Mutating a minibinder against a plasmid stabilization system protein

The site on this plasmid stabilization system protein posed a problem of mixed chemistry. Hydrophobic side chains lay among arginines, lysines and acidic residues, so a binder had to cover nonpolar surface without stranding charges away from water or a partner. The starting point was a helical minibinder of 84 residues.

Target sequence: MPPYRISNAARADIVDILRLSQTQFGDQARQRYQALILAALQAIADTPYRIGSHDRDELAPGLRSYHLIYSRQQAKQTHGTVKSPRHIVFYRVANDDVIEVVRLLHDAMEVQLHLPND

Starting binder sequence: NDDDALIARLREIRDETAALKAAPDTAETLARIRGLLDELAEIIEGEDSFSDRAREVFEEAHGELTDVSIKKNLERRKQKLAQQ

Modelled complex:
């Protein structure tokens, strides 16, 4: 069981990202991006304040960001790596030390943040 | 050589990011930030060839630009809401 939980909004974000990847670049690209997302979520769960993680209190109290680019090498698969990751994971370290994944947003898009209900 | 050219380009991006941080929160500024993010996304495709120094400079450039992107996009959003 992964040491993180994914909000409904973040789940929708992931679905949209993977659907677009598959539609534009095929199933292998989707699989690489899925592996990248999983590696990143595991990395922030293992080390919540790791290199590539930044405090985002300006957006919401306790919010942190982690760009997928920093997990690119750890997510290398036999069928390749994601060439140019463009998404940021927004998350919190919850009171029970579990990582709460809030959103996954494109690095050039407007940030609209509200905490989703479980 | 290729390493020197890469590091020089990354430093230029850092310099431009600093200027964009100080610039008004306009659509033109955001478009330039997006263009630089696009360029860094292309540069990372060659990550397997990065020296340790090139990787360090890339991480600085990318982190700084991502920070500016998040903050400028937030401020632009606030401006749009205030105008409604």
């Amino acid at each position: 069981m992964p040491p993180y939980r994914i909000s409904n909004a973040a789940r929708a974000d992931i679905v949209d990202i993977l659907r677009l990847s598959q539609t534009q670049f095929g199933d292998q690209a989707r699989q690489r991006y899925q592996a990248l997302i999983l590696a990143a979520l595991q990395a922030i769960a293992d080390t919540p304040y790791r290199i590539g993680s930044h405090d985002r209190d300006e957006l919401a109290p306790g919010l942190r960001s982690y760009h997928l680019i920093y997990s690119r090498q750890q997510a290398k698969q036999t069928h390749g790596t994601v060439k140019s990751p463009r998404h940021i994971v927004f998350y919190r370290v919850a009171n029970d030390d579990v990582i709460e994944v809030v959103r996954l947003l494109h690095d050039a898009m407007e940030v609209q943040l509200h905490l989703p209900n479980d | 050589n290729d390493d020197d050219a890469l590091i020089a380009r990354l430093r230029e991006i850092r310099d431009e990011t600093a200027a964009l941080k100080a610039a008004p929160d306009t659509a033109e500024t955001l478009a330039r930030i997006r263009g630089l993010l696009d360029e860094l996304a292309e540069i990372i495709e060659g990550e397997d060839s990065f020296s340790d120094r090139a990787r360090e400079v890339f991480e600085e450039a990318h982190g700084e630009l991502t920070d500016v992107s998040i903050k400028k996009n937030l401020e632009r959003r606030k401006q749009k809401l205030a105008q409604q």

All structures and binding effects here were computed, and it would take experiments to confirm them. The binder met the target through helices 2 and 3. Each design was made from, and compared with, the best one so far, called the incumbent.

Design 1 changed binder Glu47 to Asp in helix 2. The glutamate had formed a salt bridge with target Arg72 and a hydrogen bond with target Gln73. The result was a much poorer predicted binder. Asp47 held no steady contact, the pose shifted, and binder Leu37 left target Asp107 and Ala108. New salt bridges elsewhere did not compensate. Aspartate keeps the charge but is one methylene shorter, which suggested that reach mattered here.

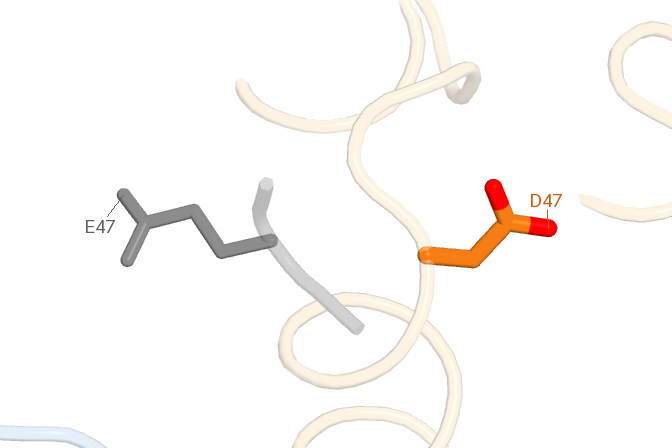
Binder Glu47 to Asp, with the old binder laid onto the new pose, the old side chain gray and the new orange; target residues, blue in close-ups, are too distant to appear. Only one of the repeated predictions is pictured each time, with dashes for its possible hydrogen bonds; only those that persist from model to model count as bonds in the text.

Design 2 combined Leu37 to Glu with Glu47 to Ala. The leucine had rested against target Asp107 and Ala108, while the glutamate had engaged target Arg72 and Gln73. Together they brought a large predicted loss. Neither new residue kept a steady contact. Removing a salt bridge and placing an acid near target Asp107 were both plausible costs, but their shares could not be separated.

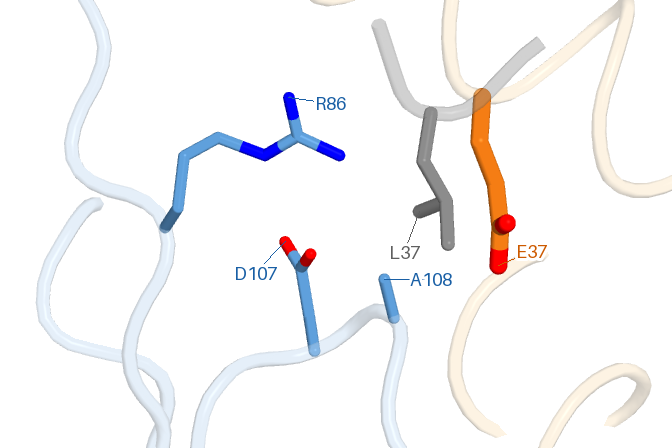
Binder Leu37 to Glu, with target Arg86, Asp107 and Ala108.

In design 3, Glu45 to Trp replaced a helix 2 residue that had touched target Lys83 and hydrogen bonded to target Ser84. This was a poorer predicted binder. The tryptophan only grazed target Arg72, and binder Ala41 lost contact with target Arg86. A polar interaction had apparently been traded for a large ring that found little surface to cover.

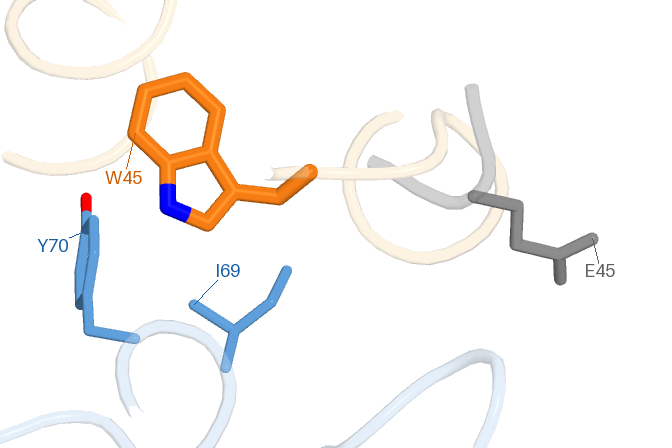
Binder Glu45 to Trp, with the old binder laid onto the new pose and target Ile69 and Tyr70 shown.

Design 4 changed Leu65 to Ala in helix 3, where the leucine had made no steady contact with the target. A predicted gain followed, and this became the incumbent. The alanine made no steady contact either, although binder His62 now lay against target Tyr70 and binder Ala41 came away from target Arg86. The smaller side chain may have let the helices settle differently, but the contacts gave no direct explanation.

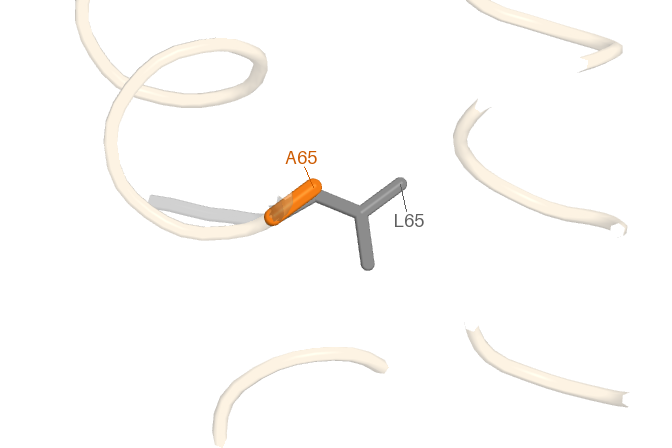
Binder Leu65 to Ala, with no target residue near enough to draw.

Design 5 added Leu37 to Tyr to the Ala65 background, in which the leucine had touched target Asp107. The predicted loss was large. Tyrosine hydrogen bonded to target His67 and Asp107, but the pose moved, and binder Ala41 and Glu45 both lost hydrogen bonds to target Ser84. Accommodating the longer, polar side chain probably cost more than its own bonds returned.

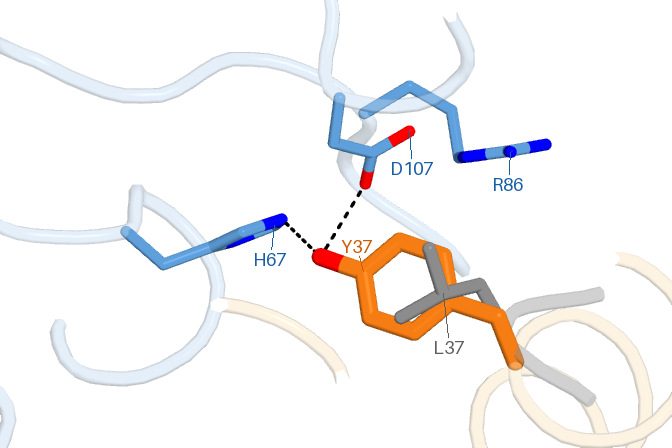
Binder Leu37 to Tyr, with target His67, Arg86 and Asp107.

Design 6 reversed a charge in helix 3 with Arg76 to Glu. The arginine had only brushed target Glu110. Predicted binding was about the same, and the incumbent stayed. The new acid sat near the like charge of target Glu110, which lost its contacts with binder Arg77 and Lys80. These interactions near the binder's end seemed to count for little.

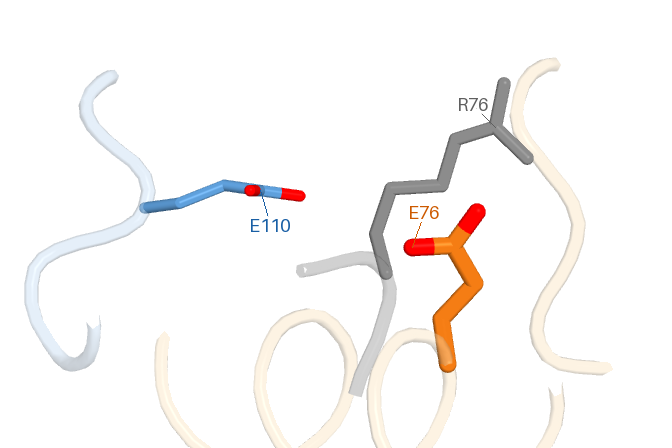
Binder Arg76 to Glu, with target Glu110.

Design 7 changed Ile70 to Phe. This helix 3 isoleucine had nestled among target Arg56, Leu59, Ile88 and Phe90. The mutation made a much poorer predicted binder. The ring reached target Val111 but no longer met Leu59, while binder Lys71 and Asn73 lost contact with target Glu58 and Met109, respectively. Both side chains are hydrophobic, so the likely problem was shape: a broad, flat ring in a space suited to a smaller branched group.

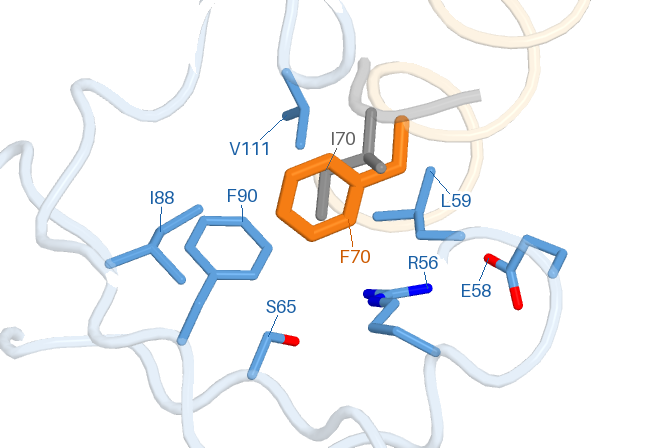
Binder Ile70 to Phe, among target residues including Arg56, Leu59, Ile88, Phe90 and Val111.

Design 8 paired Glu59 to Phe with Arg76 to His, both in helix 3. The glutamate had leaned on target Tyr70, and the arginine had skimmed target Glu110. The pair gave a better predicted binder, and both mutations joined Ala65 in the incumbent. Phe59 covered target Ile69 as well as Tyr70, although binder His62 lost its contacts with that tyrosine. His76 remained marginal. An aromatic ring on this nonpolar patch was the likelier source of the gain, but neither mutation was tested alone.

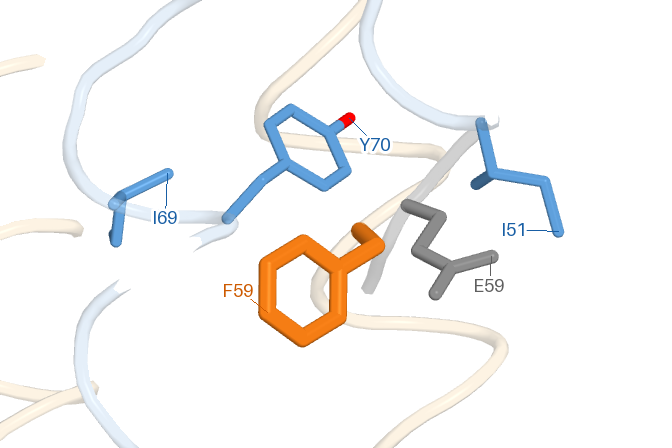
Binder Glu59 to Phe, with target Ile51, Ile69 and Tyr70.

In design 9 the mutation was Asn73 to Arg. The helix 3 asparagine had touched target Met109 and Glu110 and hydrogen bonded to the latter's backbone. The prediction hardly moved, and the mutation was not kept. Arginine still touched target Glu110 but bonded to the backbone of target Ala108. One backbone bond may simply have substituted for another, amid gains and losses elsewhere.

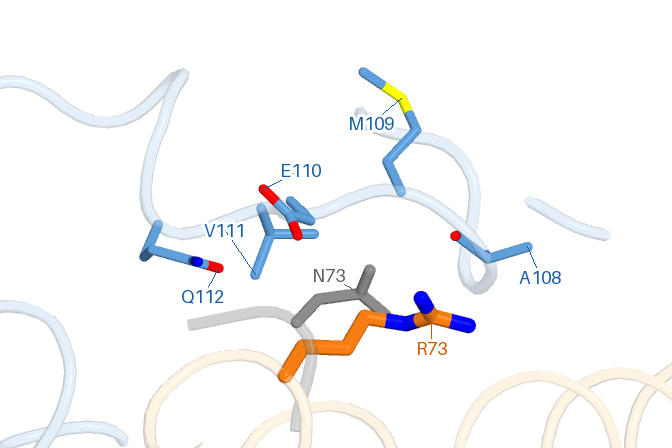
Binder Asn73 to Arg, with the target stretch from Ala108 to Gln112.

Design 10 changed Ser69 to Phe in helix 3, removing a hydroxyl that had hydrogen bonded to the backbone of target Asp107. It produced a predicted gain and became the incumbent. The ring lay on target Ala108. Binder Ile70 exchanged target Ile88 for Val111, binder Leu74 reached target Gln112, and binder Leu37 lost its contacts. Burying nonpolar surface probably repaid the lost hydrogen bond, a kind of interaction that must compete with water.

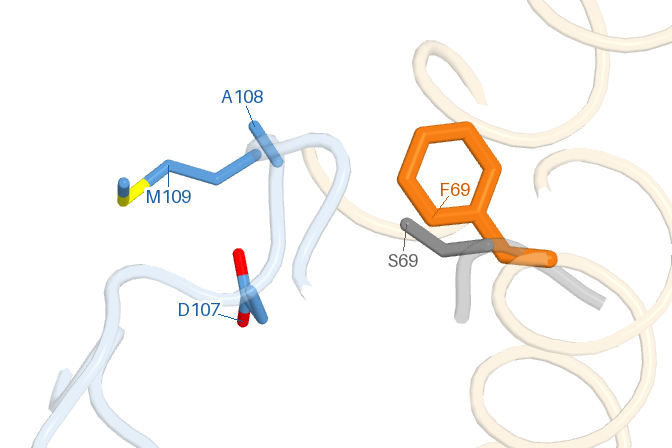
Binder Ser69 to Phe, with target Asp107, Ala108 and Met109.

Design 11 combined Glu47 to Gln with Phe58 to Val. The glutamate had paired with target Arg72 and touched Gln73, and the helix 3 phenylalanine had rested on target Ile69. A large predicted loss resulted. Gln47 made a backbone hydrogen bond with target Arg72 in place of the salt bridge. Val58 had no steady contact, and binder Phe59 also slipped off target Ile69. Lost charge pairing, thinner hydrophobic cover or both could have been responsible.

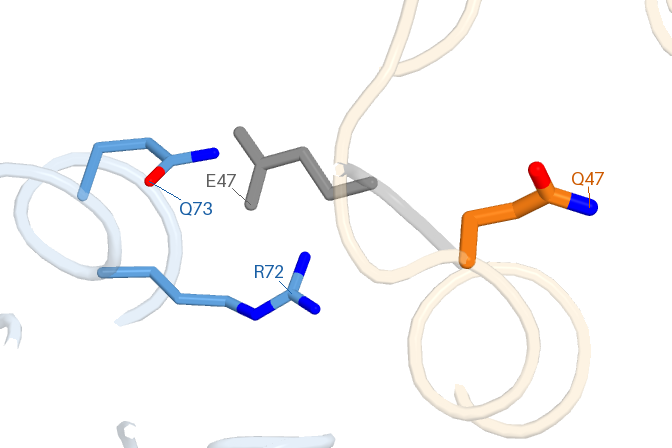
Binder Glu47 to Gln, with target Arg72 and Gln73.

Design 12 changed Lys80 to Arg near the end of helix 3, where the incumbent's lysine had no steady target partner. Predicted binding was essentially unchanged, so the lysine stayed. Arginine found no partner either, as might be expected when one positive residue replaces another outside the interface.

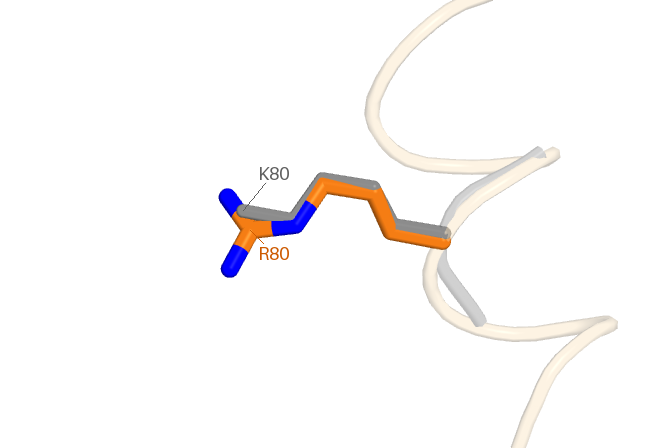
Binder Lys80 to Arg, with no target residue near enough to draw.

Design 13 introduced Glu47 to Trp and Thr66 to Leu. The glutamate had held target Arg72 and Gln73, whereas the helix 3 threonine had made only glancing contact with target Arg56 and Ile88. This was a far poorer predicted binder. No reliable pose emerged, so new contacts could not be assigned. The loss was consistent with earlier removals of binder Glu47, though the leucine might also have contributed.

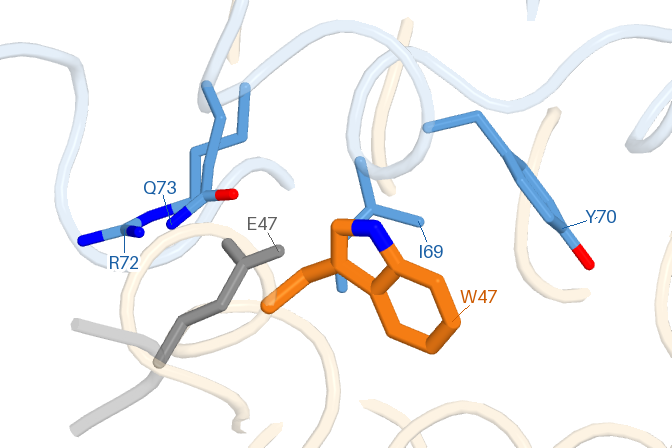
Binder Glu47 to Trp, with the variant laid onto the earlier design's pose beside target Ile69, Tyr70, Arg72 and Gln73.

Design 14 made the single mutation Thr66 to His, at the same position bordering target Arg56 and Ile88. The outcome was a predicted loss. Histidine made fuller contact with target Ile88, but binder Ile70, one helical turn away, lost target Val111. Extra bulk here may have disturbed the fit of that neighbour.

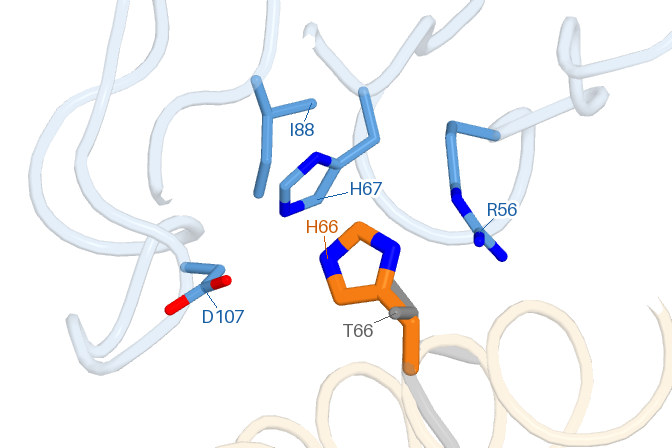
Binder Thr66 to His, with target Arg56, His67, Ile88 and Asp107.

Design 15 joined Ile44 to Phe with Asp48 to Asn in helix 2. The isoleucine had touched target Ile69, and the aspartate had hydrogen bonded to target Gln73 and formed a salt bridge with target Lys76. Predicted binding came out about level, leaving the incumbent in place. Phe44 contacted target Ile69, Arg72 and Pro85, and Asn48 hydrogen bonded to target Arg72 and Gln73. The salt bridge disappeared, however, and binder Phe58 left target Ile69, so gains and losses may have cancelled.

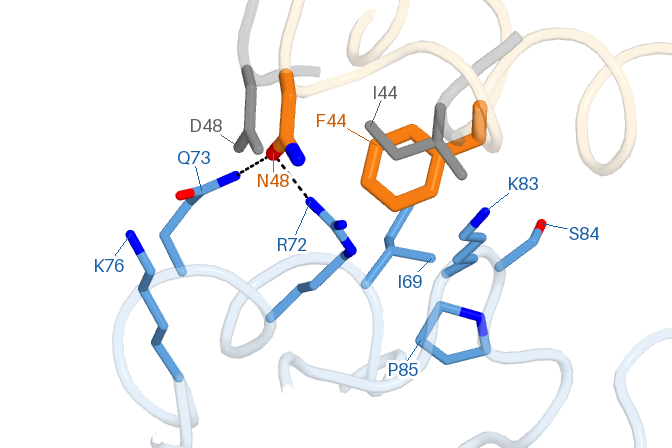
Binder Ile44 to Phe and Asp48 to Asn, with target residues including Ile69, Arg72, Gln73, Lys76 and Pro85.

Design 16 changed Asp67 to Leu. This helix 3 aspartate had formed a salt bridge with target Arg56 while sitting near the like charge of target Glu58. The design was a much poorer predicted binder. Leucine scarcely reached either residue, and binder Ile70 and Lys71 lost contact with target Val111 and Glu58, respectively. The attraction to the arginine had apparently outweighed any repulsion from the nearby acid.

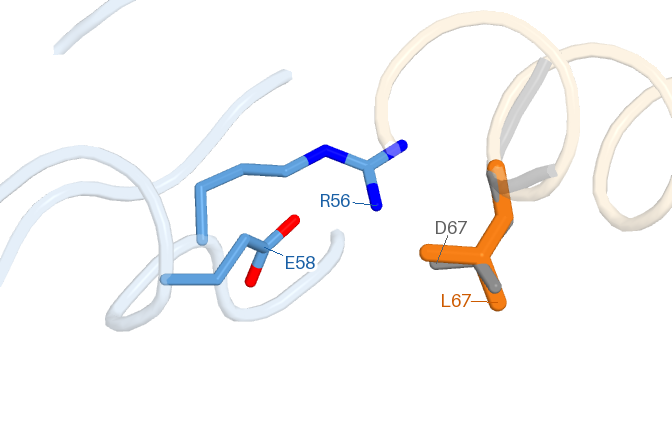
Binder Asp67 to Leu, with target Arg56 and Glu58.

The best design overall was design 10, carrying Glu59 to Phe, Leu65 to Ala, Ser69 to Phe and Arg76 to His. It was a far better predicted binder than the start, and its interface was modelled with confidence.

Final binder sequence: NDDDALIARLREIRDETAALKAAPDTAETLARIRGLLDELAEIIEGEDSFSDRAREVFFEAHGEATDVFIKKNLEHRKQKLAQQ

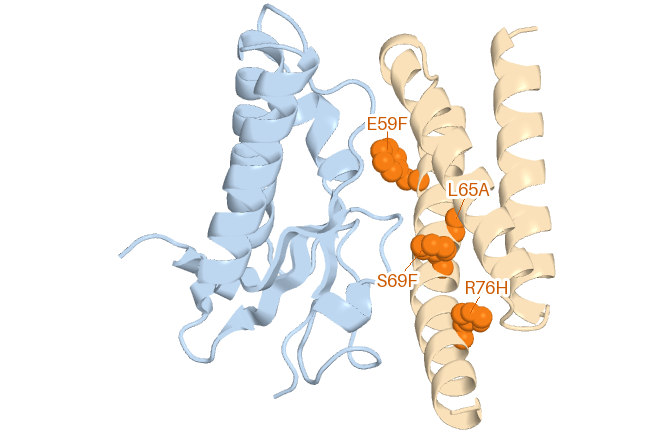
The final complex, with the target pale blue, the binder pale orange and the side chains that differ from the start as orange spheres.

The predictions favored a binder that combined two well placed acids with fitted hydrophobic contacts. The acids were Glu47, facing target Arg72, and Asp67, facing target Arg56, and every design that replaced either suffered a large predicted loss. Nonpolar cover came from binder Ile44, Phe58 and Phe59 over the target's Ile69 and Tyr70 patch, from binder Phe69 on target Ala108, and from the branched binder Ile70 against target Leu59 and Val111. On the binder, alanine was preferred to leucine at position 65, while positions 73, 76 and 80 tolerated the polar substitutions tried.

The predictions disfavored shortening or removing those acids, putting tyrosine at binder position 37, and placing rings at positions 45, 66 or 70. New contacts alone were a poor guide to predicted binding, because a larger side chain could gain partners of its own while pulling its neighbours away from theirs.